Biochemist: The chemical problem here is a mixed surface: exposed aromatic rings and small greasy patches sit beside an acidic side chain and polar strand edges. One binder has to satisfy all of them. The target is an Immunity protein 35 domain-containing protein from a Pseudonocardiaceae bacterium, and the binder is a nanobody.

Target sequence: MNLHVLDETLRRLGIPTTLVSLGSGVDSAWCVVPADSGSWEVYWLSQGTTYSHVVLDDEPTACYCLLGKLVYDQVLAGEFELPG

Starting nanobody: DVQLVESGGGLVHPGGSLRLSCAASGRTFLIRIIGWFRQAPGKDREFVAAIRWKSGRTYYADSVQGRFTISRDNDKNSVYLQMNSLKPEDTAVYYCAASAFPHFSPDEGLYDYWGRGTQVTVSS

A model of the two together, with the target as the first chain:
């Protein structure tokens, strides 16, 4: 899992990427970015403040983290229905 | 993008009631949380109430709990604030605000979309 595979996975799942930034910080979006330490960060960025901010050891882990957050957002928005 | 338009403000005596409306238009599928903030003259803008767009779960500031009720009309893409037992300290410009972030927060910095505001004045 890397940024390219994450982007392709989101498109194939039909998850909109309108509010997703892969590789850099963009206001009013979920961001996944590399840090200077070699770690990776995932957060929502709004008006210079980060929300739900996590620091992860590597790119694959950060990509899985953001994928999980985006899938769950689709469940909350009613776009994905849970079986049952 | 998302446009929010407030209405229903006005002048009312203490103990009175008002109902504010907020009509959402544009890319409303982005909205996850929507609600109301207010700003009195010379004060910071503060959280009043919010509702989750899909589930309808509600959140209130302590100062309005039990007096204000937030609701949503699914068919009209609109949010309402029923304000009862109004006090002079409720005097403010009331702003409709919405966020695409899926979790509730009273932090105004998390709200990406804002209306122009409607004035509420509670006075003898």
């Amino acid at each position: 899992m890397n940024l390219h595979v994450l982007d392709e996975t989101l498109r194939r799942l039909g998850i909109p990427t309108t509010l997703v930034s892969l590789g850099s910080g963009v206001d009013s979006a979920w961001c996944v970015v590399p840090a200077d330490s070699g770690s990776w960060e995932v957060y929502w960025l709004s008006q210079g403040t980060t929300y739900s901010h996590v620091v992860l050891d590597d790119e694959p882990t950060a990509c899985y983290c953001l994928l999980g957050k985006l899938v769950y957002d689709q469940v909350l928005a009613g776009e994905f229905e849970l079986p049952g | 993008d998302v446009q929010l338009v407030e209405s229903g403000g006005g002048l009312v005596h203490p103990g009175g009631s008002l109902r504010l409306s907020c009509a959402a238009s544009g890319r409303t599928f982005l909205i996850r949380i929507i609600g109301w903030f207010r700003q009195a003259p010379g004060k910071d803008r503060e959280f009043v109430a919010a509702i989750r767009w899909k589930s309808g779960r509600t959140y209130y500031a302590d100062s309005v709990q039990g007096r204000f009720t937030i609701s949503r009309d699914n068919d009209k893409n609109s949010v309402y604030l029923q304000m009862n037992s109004l006090k002079p300290e409720d005097t403010a410009v009331y702003y409709c605000a919405a966020s695409a972030f899926p979790h509730f927060s009273p932090d105004e910095g998390l709200y990406d979309y804002w209306g122009r505001g409607t004035q509420v004045t509670v006075s003898s």

Structural biologist: Both chains are numbered sequentially from their first residue, not by an antibody scheme. Every structure and every outcome we discuss is computed; nothing has been measured at the bench. In the starting model, the binder's CDR3 does most of the work. Its F101 lies against the target's W30, W44, Y51 and S52, and its D107 hydrogen-bonds to the target's Y51. From CDR1, the binder's R32 forms a salt bridge with the target's D73.

Biochemist: Start with two swaps that keep positive charge, R32K+K54R. Is the pair deleterious to binding of the target?

Structural biologist: Yes, predicted deleterious, so the parent stays. In the parent, R32 in CDR1 pairs with the target's D73 and touches A77, while K54 in CDR2 rests against G78. The model cannot place this variant reliably, so its new contacts can't be read. Charge is conserved at both positions, so charge alone doesn't explain the loss, and the two swaps can't be separated.

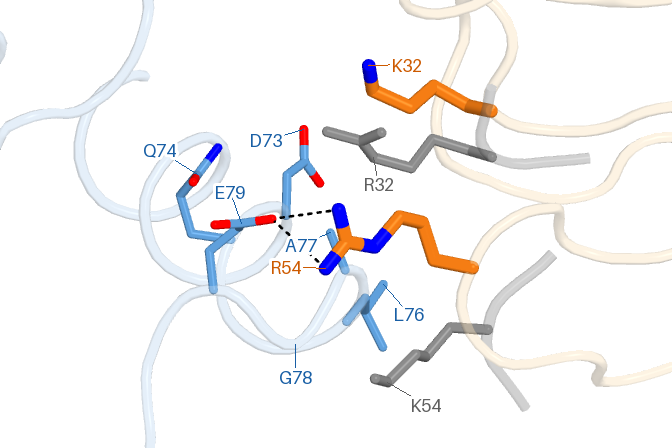
Close-up of R32K and K54R near target residues D73, A77 and G78, with the old side chains in gray, the new ones in orange and the target in blue. The close-ups each come from a single predicted structure, whose polar contacts are dashed; the text counts only contacts that most of the models share.

Biochemist: Now S55G in CDR2 plus G109P in CDR3. Any binding penalty from S55G+G109P?

Structural biologist: None; the model expects a bonus, and this variant becomes the parent. Residue 55 has no steady target contact before or after. At 109, the glycine's backbone hydrogen-bonds to the target's S46. The proline's backbone reaches both S46 and Q47, and its ring also touches Q47. Proline is stiffer than glycine, which may help hold the loop in place, though S55G could contribute too.

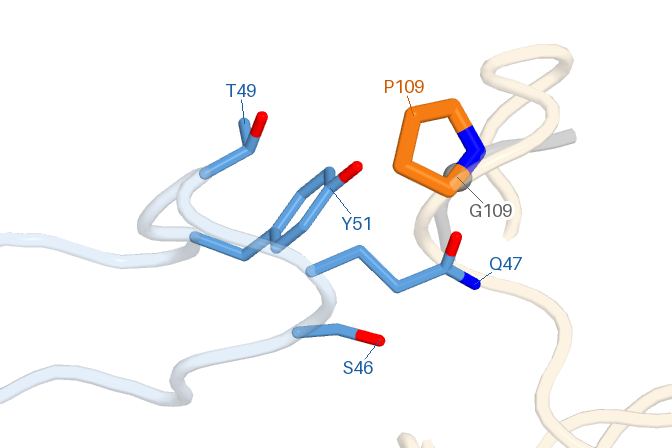
Close-up of G109P beside target residues S46, Q47 and Y51.

Biochemist: Next, K54N in CDR2 with A100L in CDR3. Is binding to the target preserved in the K54N+A100L variant?

Structural biologist: Preserved and improved, by prediction, so both swaps are carried forward. In this parent K54 lies against the target's A77. N54 keeps that contact, and its side chain adds a hydrogen bond to the backbone of L76. In CDR3, A100 touches only W44, whereas L100 touches L19 as well. A larger greasy side chain plausibly covers more of that nonpolar patch, but the two gains arrive together and can't be ranked.

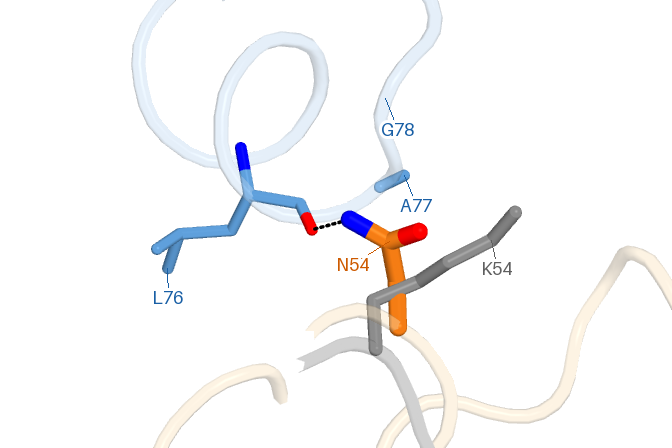
Close-up of K54N near target residues L76, A77 and G78.

Biochemist: How would binding to the target shift if the binder took on L30A+L110Y, one swap in CDR1 and one in CDR3?

Structural biologist: It would likely weaken, and by a large margin; the parent is kept. L30 rests on the target's L19, and L110 on Y51. The variant gets no dependable placement, so what A30 and Y110 do is unknown. One inference is that alanine is too small to cover L19 as leucine does. The tyrosine may be just as much to blame.

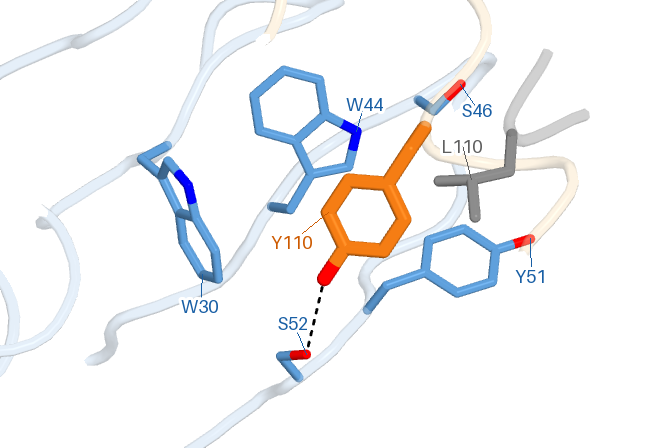
Close-up of L110Y near target residues W44, S46 and Y51.

Biochemist: Two CDR3 positions now, H103F and D112V. What happens to binding in the H103F+D112V variant?

Structural biologist: It likely goes up, and the variant is the new parent. H103 sits against the target's Y72; F103 keeps that ring and also reaches W30. D112 gives up its hydrogen bond to S28, and V112 settles on Q47 instead. The backbone of L110 gains a hydrogen bond to Y51. Phenylalanine is a natural partner for an aromatic surface, which may outweigh the lost polar contact.

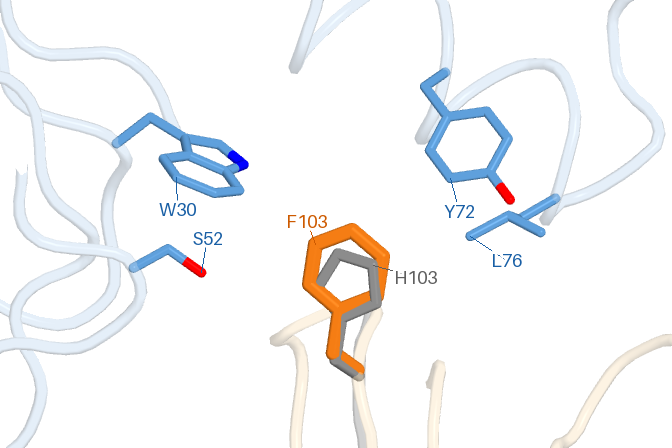
Close-up of H103F near target residues W30 and Y72.

Biochemist: Consider L30Y in CDR1 and P102N in CDR3. Is the L30Y+P102N variant predicted to bind the target more strongly?

Structural biologist: No, it appears to bind far more weakly, so the parent is unchanged. By now L30 only grazes the target's L19. P102 is more deeply involved, lying against W30 and D73. The variant has no trustworthy pose, so its contacts are unknown. Asparagine is more polar than proline and may suit the face of W30 less well, but the tyrosine at 30 could also be responsible.

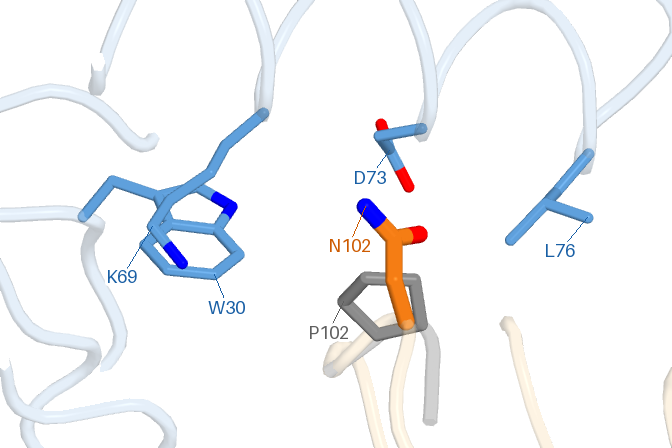
Close-up of P102N, laid onto the earlier design's pose, near target residues W30 and D73.

Biochemist: F29S in CDR1 and P106D in CDR3 both replace nonpolar residues with polar ones. Is F29S+P106D deleterious to binding of the target?

Structural biologist: No; it is predicted to be advantageous, and both swaps stay in the new parent. The contacts don't explain why. Neither position touches the target steadily, before or after, and the backbone hydrogen bond from L110 to the target's Y51 even disappears. Any benefit may be indirect, and the model gives no way to divide it between the two.

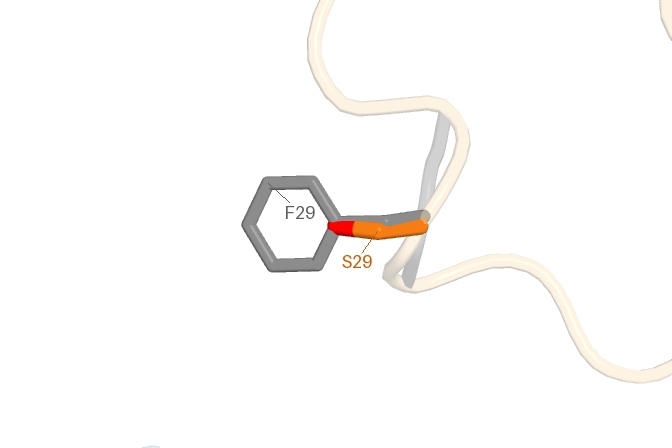
Close-up of F29S, with no target residue close enough to be drawn.

Biochemist: Any binding penalty from R32F+D107L, which removes a charge from CDR1 and another from CDR3?

Structural biologist: Yes, a large predicted penalty, and the parent stands. R32 forms the salt bridge to the target's D73 and touches A77; D107 hydrogen-bonds to Y51 and lies against it. The variant can't be placed with confidence. Still, neither phenylalanine nor leucine has a side chain that can replace those polar interactions, which probably accounts for some of the loss.

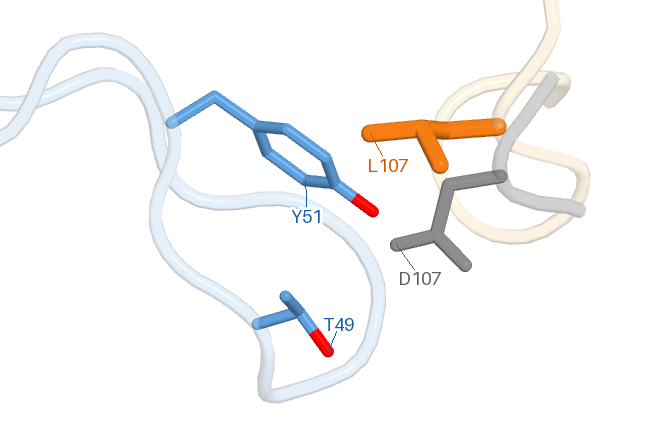
Close-up of D107L, laid onto the earlier design's pose, near target residues T49 and Y51.

Biochemist: These swaps are gentler: N54Q in CDR2 and V112I in CDR3. Is binding to the target preserved in the N54Q+V112I variant?

Structural biologist: No, it's predicted to be reduced, so the parent is retained. N54 holds the backbone of the target's L76 and touches A77. Q54 keeps A77 but loses the hydrogen bond. I112 stays on Q47, just as V112 does. The lost hydrogen bond is the visible difference, so the longer side chain at 54 is the likelier culprit, though not a proven one.

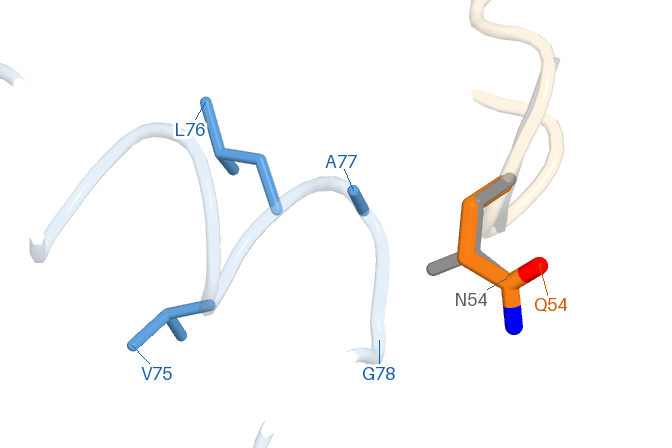
Close-up of N54Q near target residues L76, A77 and G78.

Biochemist: How would binding to the target shift with S105L+D107E, both in CDR3?

Structural biologist: It would likely weaken, and the parent holds. Residue 105 has no steady contact either way. E107 keeps both the hydrogen bond to the target's Y51 and the packing against it. The changes are in the neighbors: P102 leaves W30 and D73 for L76, F101 loses S52, and F104 picks up Y51. Glutamate's extra length may push the loop out of position, but the leucine could do so as well.

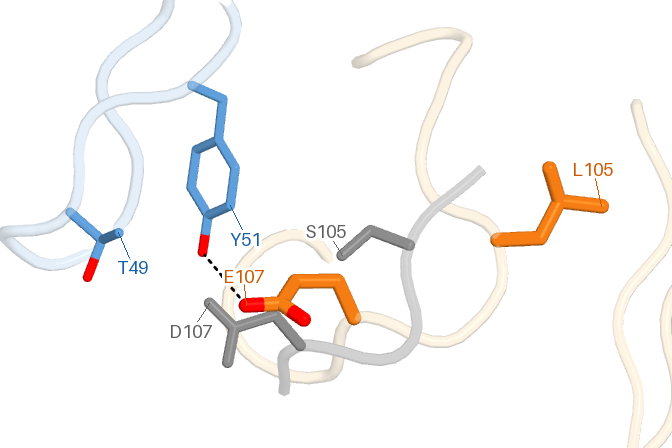
Close-up of S105L and D107E near target residues T49 and Y51.

Biochemist: Now F101I, which removes an aromatic ring, with E108R, which reverses a charge. What happens to binding in the F101I+E108R variant?

Structural biologist: It likely goes down, so nothing is carried forward. F101 touches the target's W30, W44, Y51 and S52; I101 keeps only the two tryptophans. Residue 108 merely brushes Q47 in both versions. P102 also trades W30 and D73 for L76, while R32 keeps D73 but leaves A77. The backbone hydrogen bond from L110 to Y51 returns without rescuing the prediction. A smaller, nonaromatic side chain probably fills this site less well.

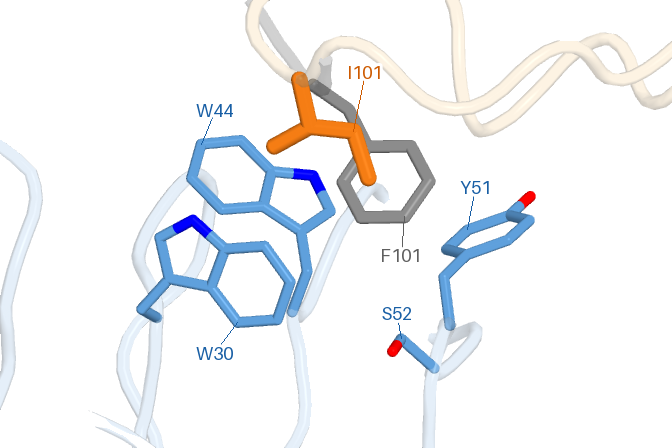
Close-up of F101I near target residues W30, W44, Y51 and S52.

Biochemist: Leucine is another option there. Is the F101L+Y111H variant, with both swaps in CDR3, predicted to bind the target more strongly?

Structural biologist: No, it appears to bind far more weakly, and the parent remains. F101 covers the same four target residues as before, while the backbone of Y111 hydrogen-bonds to Q47. The new arrangement is too uncertain to read. Losing the ring at 101 is a reasonable suspect, since leucine is nonpolar but not aromatic. Y111H may contribute too.

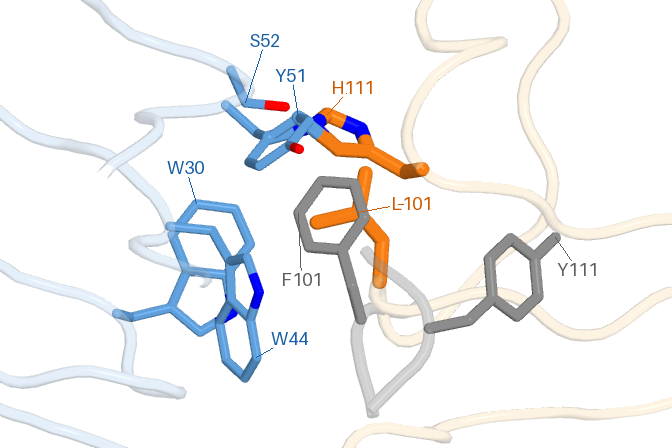
Close-up of F101L and Y111H near target residues W30, W44, Y51 and S52.

Biochemist: Is N54H+P109I, spanning CDR2 and CDR3, deleterious to binding of the target?

Structural biologist: Yes, strongly deleterious by prediction; the parent is kept. H54 still touches the target's A77, but its hydrogen bond moves from the backbone of L76 to that of A77. I109 keeps the backbone hydrogen bonds to S46 and Q47 and adds contacts with S46 and Y51. Elsewhere, F101 loses S52, P102 loses D73, and Y111 loses its backbone hydrogen bond to Q47. The bulkier isoleucine may disturb the loop, so its added contacts don't amount to a better fit.

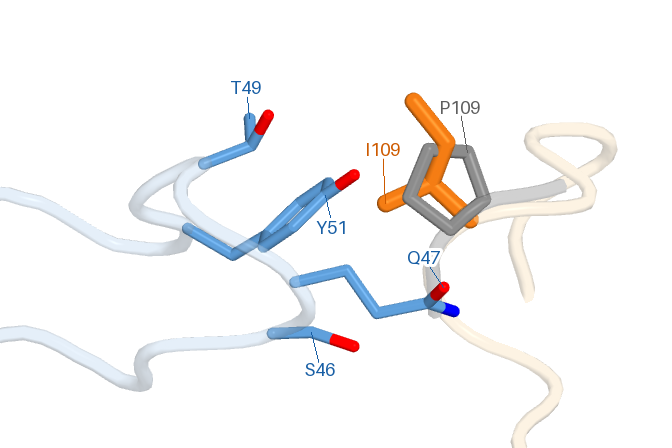
Close-up of P109I near target residues S46, Q47 and Y51.

Biochemist: Any binding penalty from L30I+R52H, in CDR1 and CDR2?

Structural biologist: Yes, a predicted penalty, and the parent is unchanged. Residue 30 grazes the target's L19 as leucine and as isoleucine. R52 lies against L76, but H52 finds no steady partner. The shorter histidine probably can't reach as far, which makes R52H the more visible problem without clearing L30I.

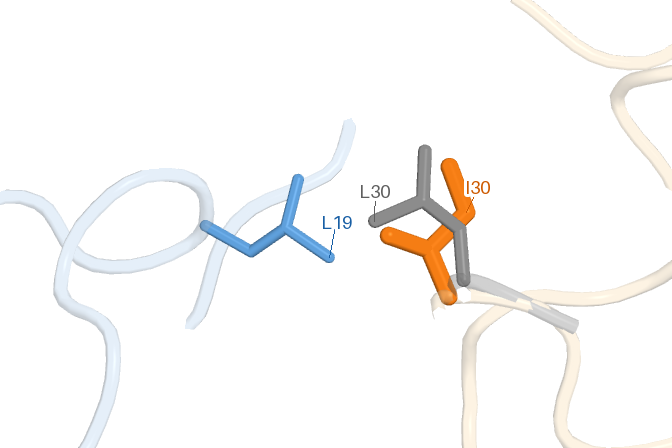
Close-up of L30I near target residue L19.

Biochemist: N54K+P109G puts back the residues the starting nanobody had at those two positions. Is binding to the target preserved in that variant?

Structural biologist: No, it's predicted to be reduced, so asparagine and proline stay. K54 touches the target's A77 and G78 but lacks N54's hydrogen bond to the backbone of L76. G109 keeps its backbone hydrogen bonds to S46 and Q47, yet the one from Y111 to Q47 is lost. The more flexible glycine may hold the loop less firmly. The result agrees with the earlier gains at 54 and 109, without saying which matters more.

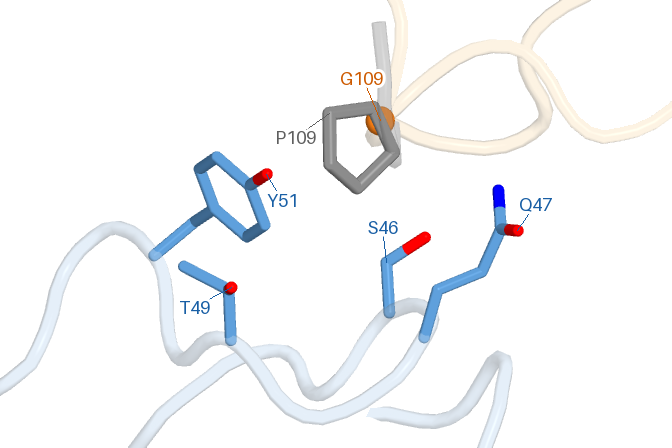
Close-up of P109G near target residues S46, Q47 and Y51.

Biochemist: How would binding to the target shift if the binder took on L100V+P102R in CDR3?

Structural biologist: It would likely weaken a great deal, and the parent stays. L100 covers the target's L19 and W44; P102 sits on W30 and D73. The model has no firm placement for the variant. Valine is smaller than leucine and may leave part of the greasy patch uncovered. Arginine could in principle attract D73, but any such attraction doesn't save the pair.

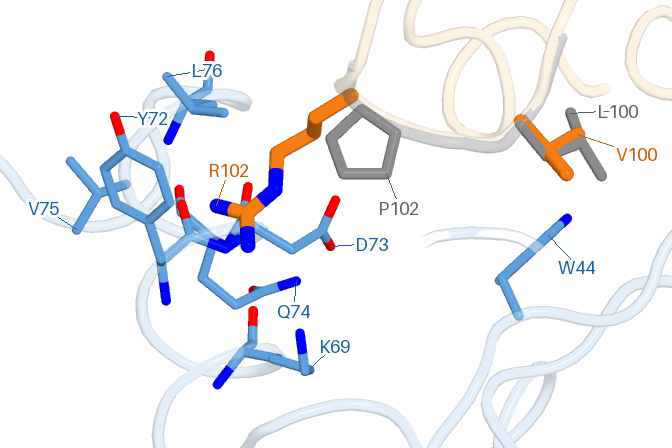
Close-up of L100V and P102R, laid onto the earlier design's pose, near target residues W44, D73 and L76.

Biochemist: What happens to binding in the R32I+N54G variant, which trims polar groups from CDR1 and CDR2?

Structural biologist: It likely goes down, and far down; neither swap is adopted. I32 still touches the target's A77 but has no charge to pair with D73. G54 has no side chain to hydrogen-bond to the backbone of L76, and only skims L76 and A77. F103 also loses Y72. Two polar anchors vanish together, which plausibly explains the size of the drop, though not each one's share.

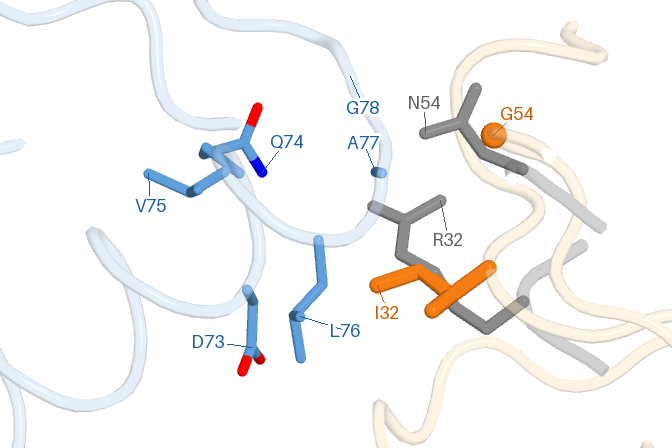
Close-up of R32I and N54G near target residues D73, L76 and A77.

Biochemist: Is the F101N+D107L variant, which makes one CDR3 position polar and the other greasy, predicted to bind the target more strongly?

Structural biologist: No, it appears to bind far more weakly, so the parent holds. F101 spans the target's W30, W44, Y51 and S52, and D107 hydrogen-bonds to Y51. No reliable pose shows what replaces them. A likely reason is that the polarity is reversed: asparagine faces the aromatic cluster, and leucine can't make the hydrogen bond that aspartate's side chain can.

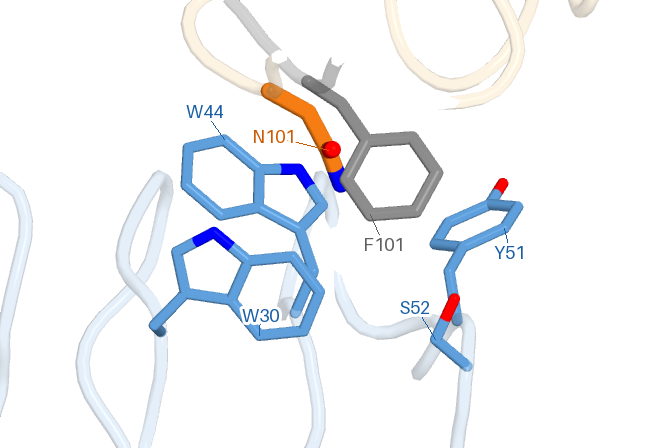
Close-up of F101N near target residues W30, W44, Y51 and S52.

Biochemist: V112I appears again, now with a serine in CDR2. Is N54S+V112I deleterious to binding of the target?

Structural biologist: Yes, strongly deleterious by prediction, and the parent is retained. S54 loses the hydrogen bond to the backbone of the target's L76 and only skims A77. I112 shifts from Q47 to S28. Serine is shorter than asparagine and may simply not reach. V112I appears in both this variant and the N54Q one, so its own cost remains open.

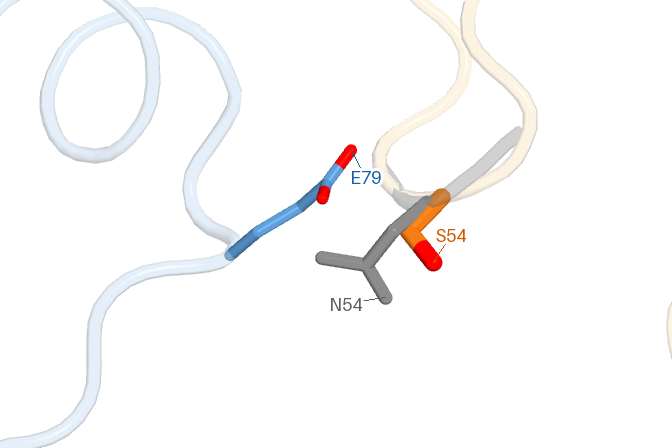
Close-up of N54S near target residue E79, with the old binder laid onto the new pose.

Biochemist: So which design comes out on top?

Structural biologist: The parent that took on F29S+P106D. It also carries S55G, G109P, K54N, A100L, H103F and D112V, and it is predicted to bind far better than the starting nanobody, with a confidently modelled interface.

Best design: DVQLVESGGGLVHPGGSLRLSCAASGRTSLIRIIGWFRQAPGKDREFVAAIRWNGGRTYYADSVQGRFTISRDNDKNSVYLQMNSLKPEDTAVYYCAASLFPFFSDDEPLYVYWGRGTQVTVSS

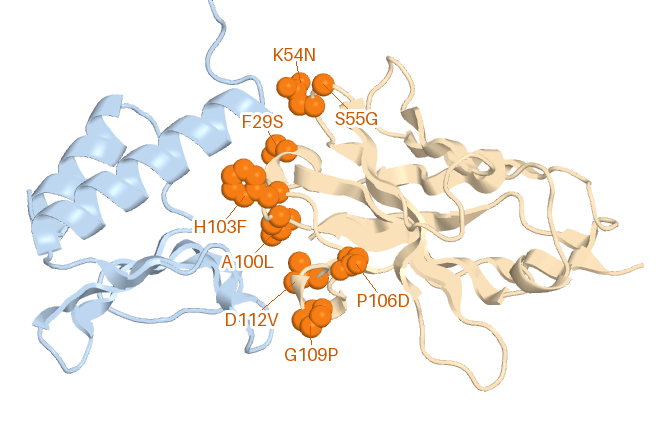
The whole final complex, with the target in pale blue, the binder in pale orange and the side chains that differ from the start as orange spheres.

Biochemist: What, then, does this target want from a binder?

Structural biologist: The predictions favor an aromatic, greasy CDR3 framed by a few precise polar contacts. At 101, phenylalanine suits the target's W30, W44 and Y51; isoleucine, leucine and asparagine all appear in weaker variants. Leucine at 100 and phenylalanine at 103 extend that cover, each having arrived in an improved pair. Proline is favored at 102, where asparagine and arginine both appear in much weaker variants.

Biochemist: And the polar positions?

Structural biologist: Keep arginine at 32 for the target's D73; lysine, phenylalanine and isoleucine all coincide with losses. Keep asparagine at 54 for the backbone of L76: glutamine, histidine, lysine, glycine and serine all accompany weaker predictions. At 107, aspartate is favored for Y51. Leucine fails in two pairings, and even glutamate, which keeps the hydrogen bond, comes with a loss. Proline is favored at 109 over glycine or isoleucine, and arginine at 52 seems worth keeping for L76.

Biochemist: What should a designer avoid?

Structural biologist: Avoid stripping the polar anchors, putting polar groups against the tryptophans, or assuming that a similar side chain will fit. Don't simply count contacts either, since P109I gains some and still fares much worse. Keep some doubt as well: every swap came in a pair, so no position has been tested alone. The evidence is firmest at 32, 54 and 101, where several replacements with different partners all point the same way.